User: The target is an acyltransferase from Gammaproteobacteria.

Target sequence: MTFEEFIALVELKGGKVIGKPSIWKSVKIDLRGLNSNFEFHENSKIDNLTLVDYGGNNNIKIGKYSKVNGLIKIGRKCNLKIGSNFSSTGGMKLHLSESSDIIIGDNCMFGIDINIYNHDYHPIFSIDTGERLNFSKSVYLEDHIWLANKTTILKGVTISTGSVIGIGSVVSKDIPPNSIAVGNPAIVVKSGITWDRASLNTSHLDGIKHFDEI

Starting minibinder: SDFDDLLDPDEDLAHFREAMADEDGDLTPAEKLQIALAWAEVMARMGPKGEGVIAELLEIFEESLAR

All structures and outcomes here come from prediction rather than measurement, so real binding may differ.

The first candidate is D22->N/A38->G. Binder D22 forms a salt bridge with target R76, and A38, in helix 2, rests against target R32. Which way does binding move?

Reply: Predicted binding shows no real change, so the starting design stays. The binder adopts a different pose, with N22 making no lasting contact and G38 grazing target L34. The new pose may offset the lost salt bridge, though the contacts do not show how.

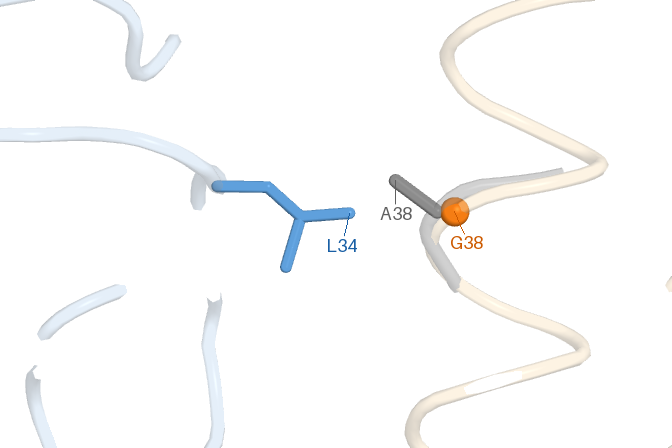
A38->G near target L34, with the old binder overlaid on the new pose, the old side chain gray, the new one orange and target residues blue. Each close-up shows one of several predicted models, with close polar atoms joined by dashes; the text follows the consensus of the predictions, so the two can differ.

User: Does A38->P, replacing the same alanine against target R32, gain or lose affinity?

Reply: It is predicted to lose affinity and is dropped. P38 still meets target R32, and binder F3 and L6 add contacts, but V42 leaves R32 and W39 loses its hydrogen bond to the backbone of target Y54. Proline cannot donate a helical hydrogen bond and probably distorts helix 2.

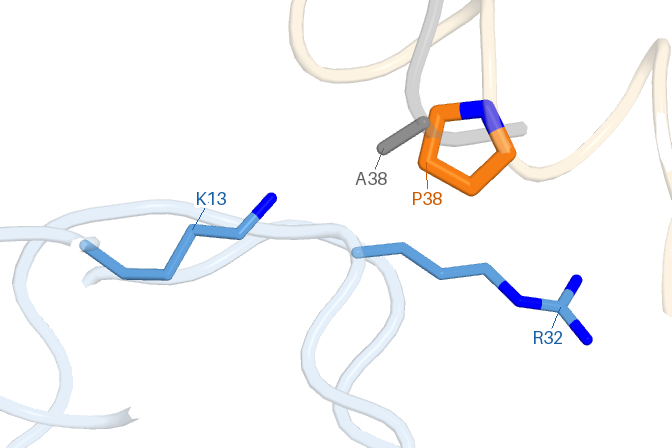
A38->P with target K13 and R32.

User: In helix 1, binder E11 pairs with target K73 and touches Y121, while binder D12 pairs with target R32 and hydrogen-bonds to Y54. Is E11->V/D12->W better, worse or equivalent?

Reply: A far worse binder by prediction, so it is discarded. It cannot be placed reliably on the target. Removing neighboring acids that complement the target's positive charges is a likely cause, though their separate shares are unknown.

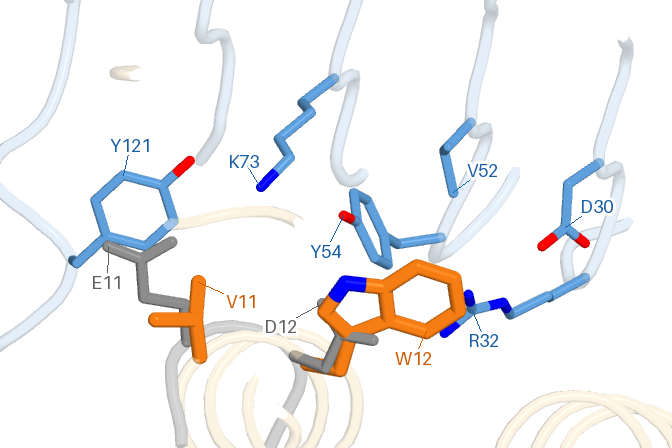
E11->V/D12->W overlaid on the earlier pose, with target R32, Y54, K73 and Y121.

User: Binder S1 only brushes target K28. After S1->G, how does binding compare with the best design so far?

Reply: It is expected to bind worse, so serine stays. G1 has no stable contact, and the pose changes. Losing so faint a contact does not readily explain the result.

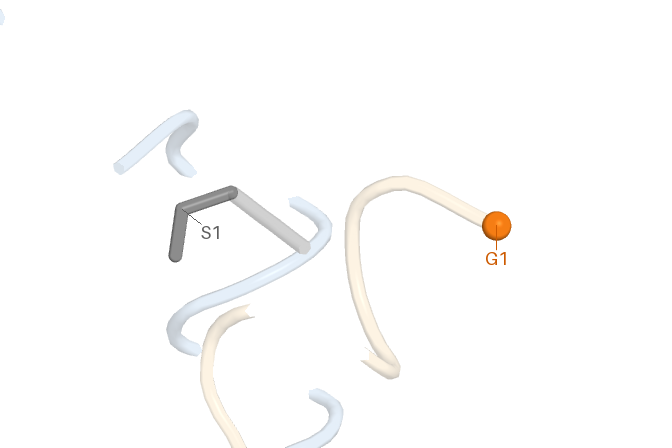
S1->G, with the old binder overlaid on the new pose and no target residue near enough to draw.

User: E11->D/I35->L shortens the acid paired with target K73 and alters a helix 2 residue lying against target L34. In which direction does binding go?

Reply: Downward: predicted binding deteriorates, and neither substitution is kept. D11 still touches target Y121 and hydrogen-bonds to H122 but gives up K73, while L35 turns to target R32. Binder E18 loses its hydrogen bonds to target S97 and E98, and D22 its salt bridge. Aspartate may be too short to reach K73, though the leucine could also contribute.

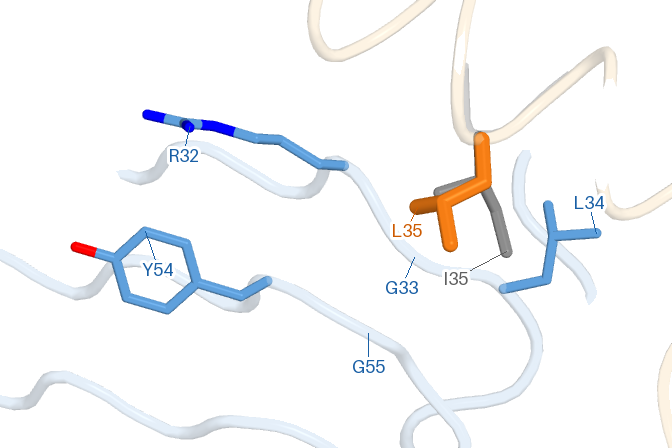
I35->L with target R32, L34 and Y54.

User: Binder A14 grazes target Y121 and H122. Binder W39 lies against target R32 and Y54, hydrogen-bonding to the latter's backbone. Does A14->F/W39->F gain or lose affinity?

Reply: It gains predicted affinity and becomes the best design so far. F14 spreads over target S97, E98, H119 and Y121, while F39 holds R32 and Y54 without the hydrogen bond. The gain could reflect more buried surface at position 14, an easier fit for the smaller ring at 39, or both.

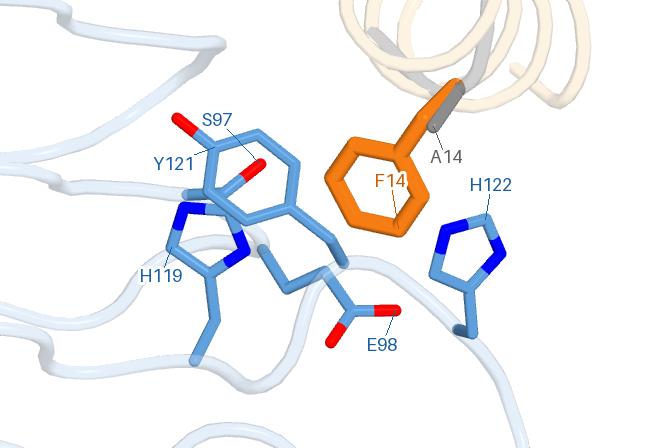
A14->F with target S97, E98, H119, Y121 and H122.

User: In that design, L6 in the binder's opening loop contacts target T50 and L71, and its backbone hydrogen-bonds to K73. Is L6->V better, worse or equivalent?

Reply: A better binder as modelled, and it is carried forward. V6 lets go of T50 but keeps L71 and the backbone bond, and binder L7 now settles against target V52. The shorter side chain probably lets the loop sit more snugly on this hydrophobic patch.

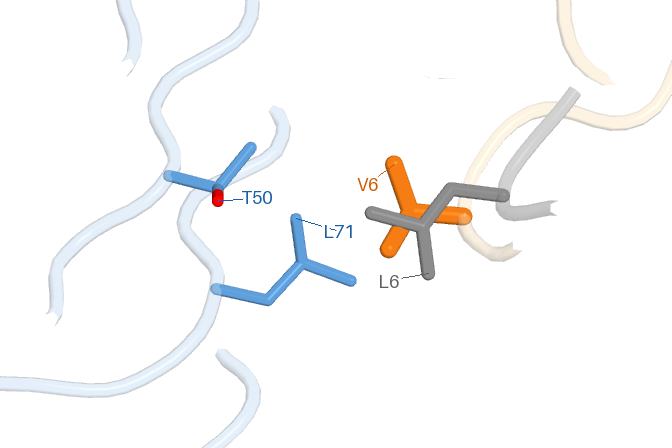
L6->V with target T50 and L71.

User: Binder F39 rests on target R32 and Y54, while G50, in helix 3, has no lasting target contact. How does F39->H/G50->A compare with the best design so far?

Reply: It is predicted to bind comparably and is not adopted. H39 keeps both neighbors and hydrogen-bonds to R32 and the Y54 backbone, while A50 stays out of contact. A compact ring seems sufficient, with the new bonds perhaps just repaying the cost of burying polar atoms.

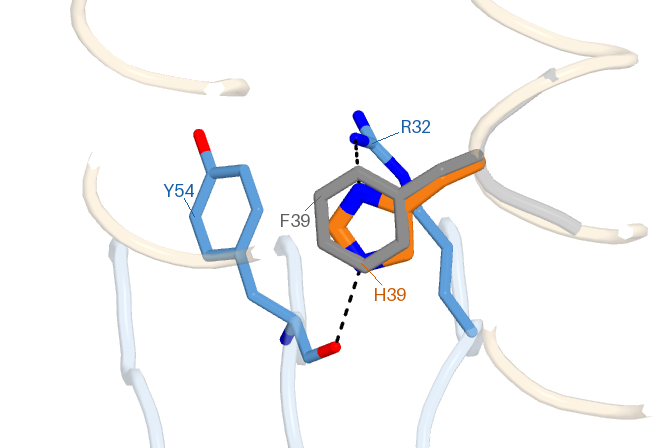
F39->H with target R32 and Y54.

User: Binder H15 sits against target Y54 and Y121, and binder A19 lightly touches target G55 and R76. Which way does H15->E/A19->S shift binding?

Reply: Sharply downward in the prediction, so it is set aside. No dependable binding arrangement emerges. Glutamate plausibly fits poorly where a ring met the tyrosines, and it adds charge to an already acidic helix face, but the serine may share the blame.

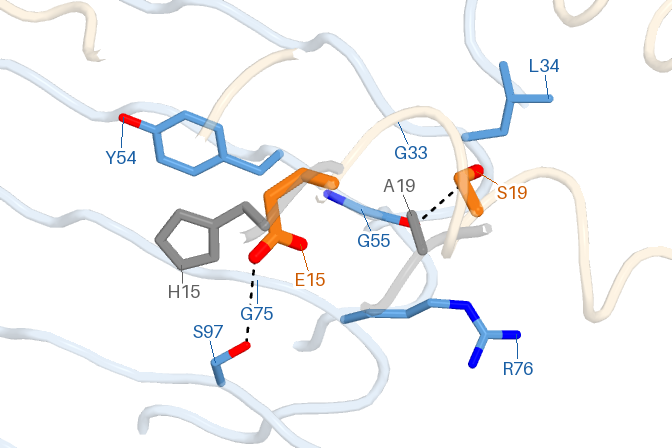
H15->E/A19->S with target Y54, G55, R76 and S97.

User: In the binder's loops, F3 now covers target K28, I29, D30 and T50, and L27 leans on target R76. Does F3->S/L27->S gain or lose affinity?

Reply: It loses a great deal of predicted affinity and is rejected. S3 has no lasting contact, S27 only skims R76, and binder L7 comes off target V52. Serine is probably too small and polar to replace the surface these side chains bury.

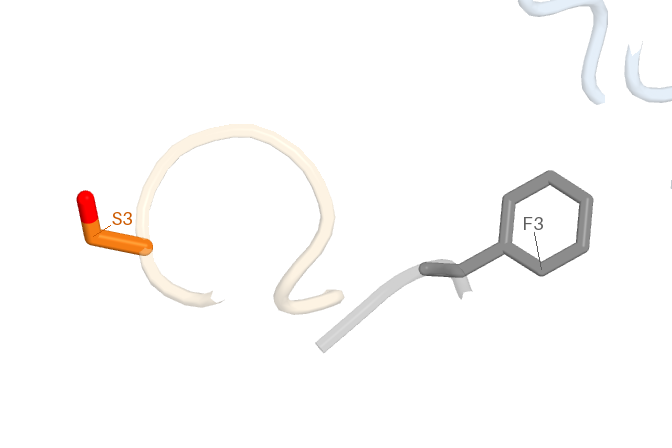
F3->S, with the old binder overlaid on the new pose and no target residue within drawing range.

User: Binder D26, a loop residue, forms a salt bridge with target K77. Is D26->Y better, worse or equivalent?

Reply: A worse binder by prediction, so aspartate stays. Y26 lies against K77 and binder I35 reaches target L34, but binder E18 and L27 no longer nestle against target R76. A neutral ring apparently cannot replace the charge pairing here.

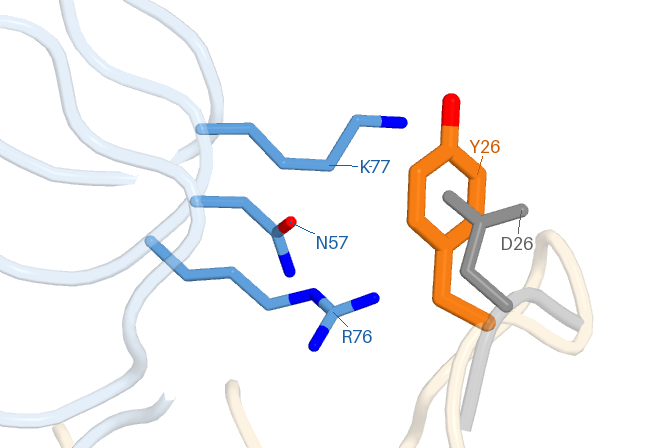
D26->Y with target N57, R76 and K77.

User: Binder E18 fits among target G75, R76, S97 and E98, hydrogen-bonding to S97 and the backbones of R76 and E98. Binder F39 meets target R32 and Y54. How does E18->A/F39->I compare with the best design so far?

Reply: It is expected to bind far worse and is not kept. Its placement is too uncertain to assign contacts. Alanine cannot make glutamate's hydrogen bonds and isoleucine lacks a flat ring, so either substitution could be responsible.

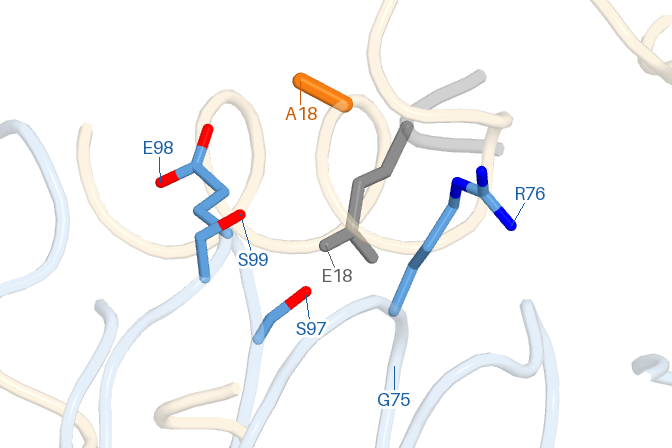
E18->A overlaid on the earlier pose, with target G75, R76, S97, E98 and S99.

User: Binder V6 touches target L71 and bonds through its backbone to K73, and binder A38 sits against target R32. In which direction does V6->E/A38->Y move binding?

Reply: Modelled binding deteriorates greatly, and the candidate is dropped. E6 merely brushes target L71, K73 and K93, while binder F3 loses target I29 and L7 loses target V52. Y38 contacts target R32 and hydrogen-bonds to D30. A charge on the hydrophobic patch probably loosens the opening loop, though tyrosine's bulk may also matter.

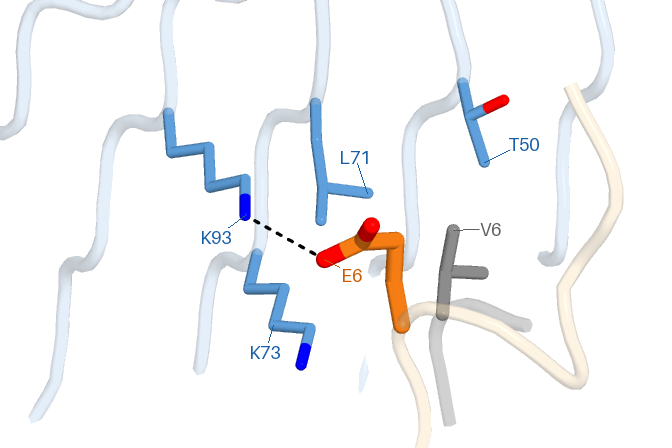
V6->E with target T50, L71, K73 and K93.

User: Binder L7 rests on target V52, and A19 grazes target G55 and R76. Does L7->F/A19->D gain or lose affinity?

Reply: Predicted affinity falls steeply, so both original residues stay. With no trustworthy pose, the reason is tentative: phenylalanine may crowd the loop, or aspartate may fit badly so close to the target's backbone.

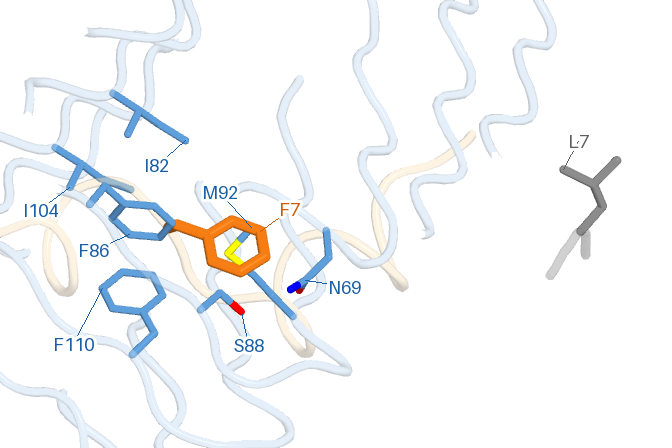
L7->F overlaid on the earlier pose, with target residues including N69, F86, S88 and M92.

User: The backbone of binder D2 hydrogen-bonds to target K28, and binder F14 covers target S97, E98, H119 and Y121. Is D2->E/F14->S better, worse or equivalent?

Reply: Equivalent as computed, so the best design so far stands. E2 only skims K28, while S14 touches Y121 and hydrogen-bonds to its backbone. A large ring at position 14 thus seems dispensable, perhaps because a polar contact can compensate.

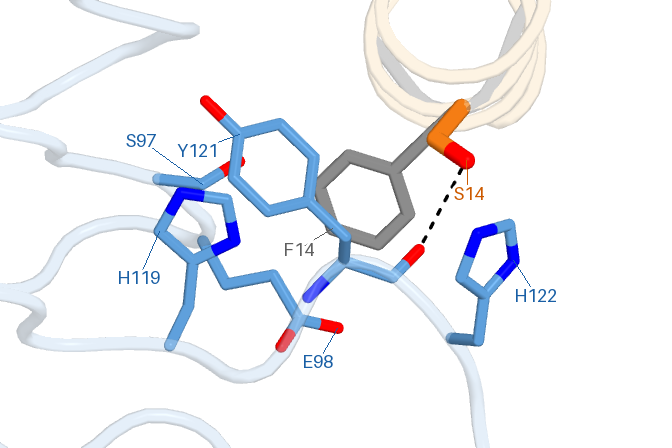
F14->S with target S97, E98, H119, Y121 and H122.

User: A19->S/L27->Y replaces the alanine grazing target G55 and R76 and the leucine against R76. How does it compare with the best design so far?

Reply: It is predicted to bind worse and is left behind. S19 still makes only glancing contacts. Y27 leaves R76 for target L34, hydrogen-bonding to N57 and the G55 backbone, and further contacts appear elsewhere. These gains do not explain the decline; losing leucine's cover of R76 or burying a hydroxyl at 19 may outweigh them.

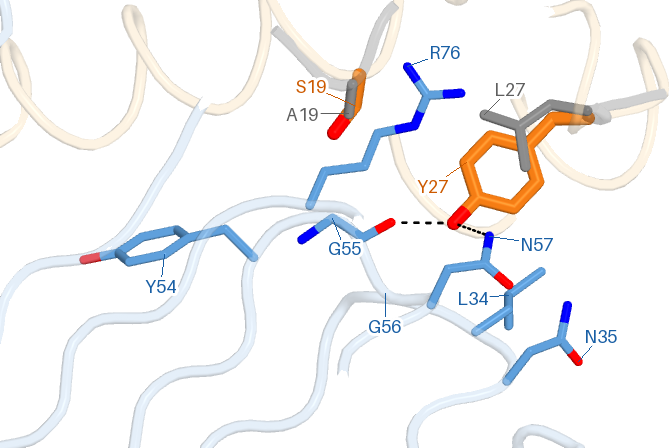
A19->S/L27->Y with target L34, Y54, G55, N57 and R76.

User: Binder F14 lies across target S97, E98, H119 and Y121, and binder D22 pairs with target R76. Which way does binding go with F14->M/D22->Y?

Reply: Upward: predicted binding improves, making this the best design so far. M14 keeps only Y121. Y22 lies along target R76 and K77, hydrogen-bonding to S99 and the backbones of R76 and S99. Binder D26 picks up the R76 salt bridge, while D24 loses its bridge to K77. Tyrosine's reach plausibly drives the gain, but neither substitution is tested alone.

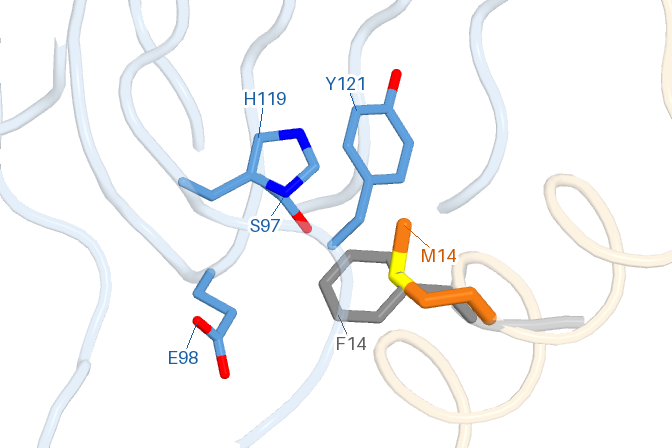
F14->M with target S97, E98, H119 and Y121.

User: In helix 2, binder E31 touches target L34, and F39 meets target R32 and Y54. Does E31->M/F39->W gain or lose affinity?

Reply: It is predicted to lose much affinity and is not adopted. Both positions keep their neighbors, and W39 regains the bond to the Y54 backbone, but binder E18 and Y22 lose theirs to the backbone of target R76. The larger ring may nudge the binder out of position, although methionine's role is unresolved and the contacts only partly explain so large a drop.

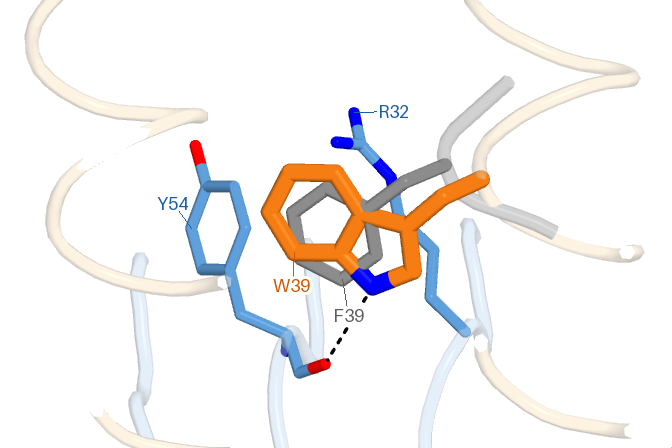
F39->W with target R32 and Y54.

User: Which design is best overall, and what does this target want from a binder?

Reply: The best carries L6->V/A14->M/D22->Y/W39->F. It is predicted to bind far better than the start, with a confidently modelled interface.

Final sequence: SDFDDVLDPDEDLMHFREAMAYEDGDLTPAEKLQIALAFAEVMARMGPKGEGVIAELLEIFEESLAR

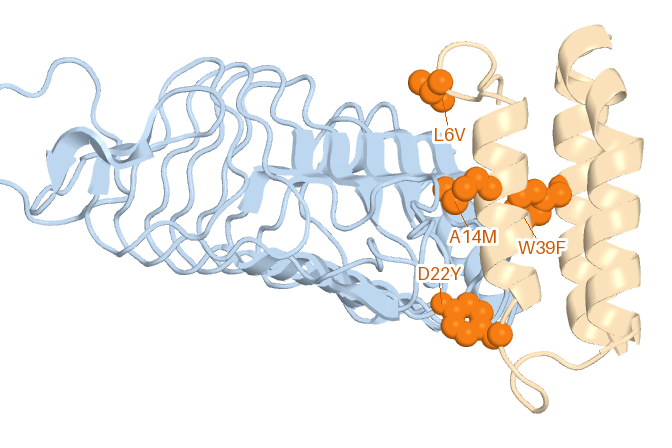
The whole final complex, with the target pale blue, the binder pale orange and side chains that differ from the start as orange spheres.

The predictions favor acids facing the target's basic residues: binder E11 at K73, D12 at R32, and D26 at R76 and K77. They also favor binder H15 against target Y54 and Y121, with E18 and Y22 hydrogen-bonding around target R76 and S97 to S99, and binder L27 covering R76.

In the opening loop, they favor hydrophobic side chains of suitable size: F3 over target K28 to D30 and T50, a small V6 on L71, and L7 on V52. A compact ring, phenylalanine or histidine, suits binder position 39 beside target R32 and Y54, while position 14 appears tolerant.

They disfavor proline at 38, glycine at 1 and tyrosine at 26. Candidates that remove or shorten the helix 1 acids facing the target, put serine at 3 and 27, add charge at 6 or 15, or enlarge A19 also fare poorly, though that evidence comes from paired substitutions. Extra hydrogen bonds alone do not ensure better predicted binding.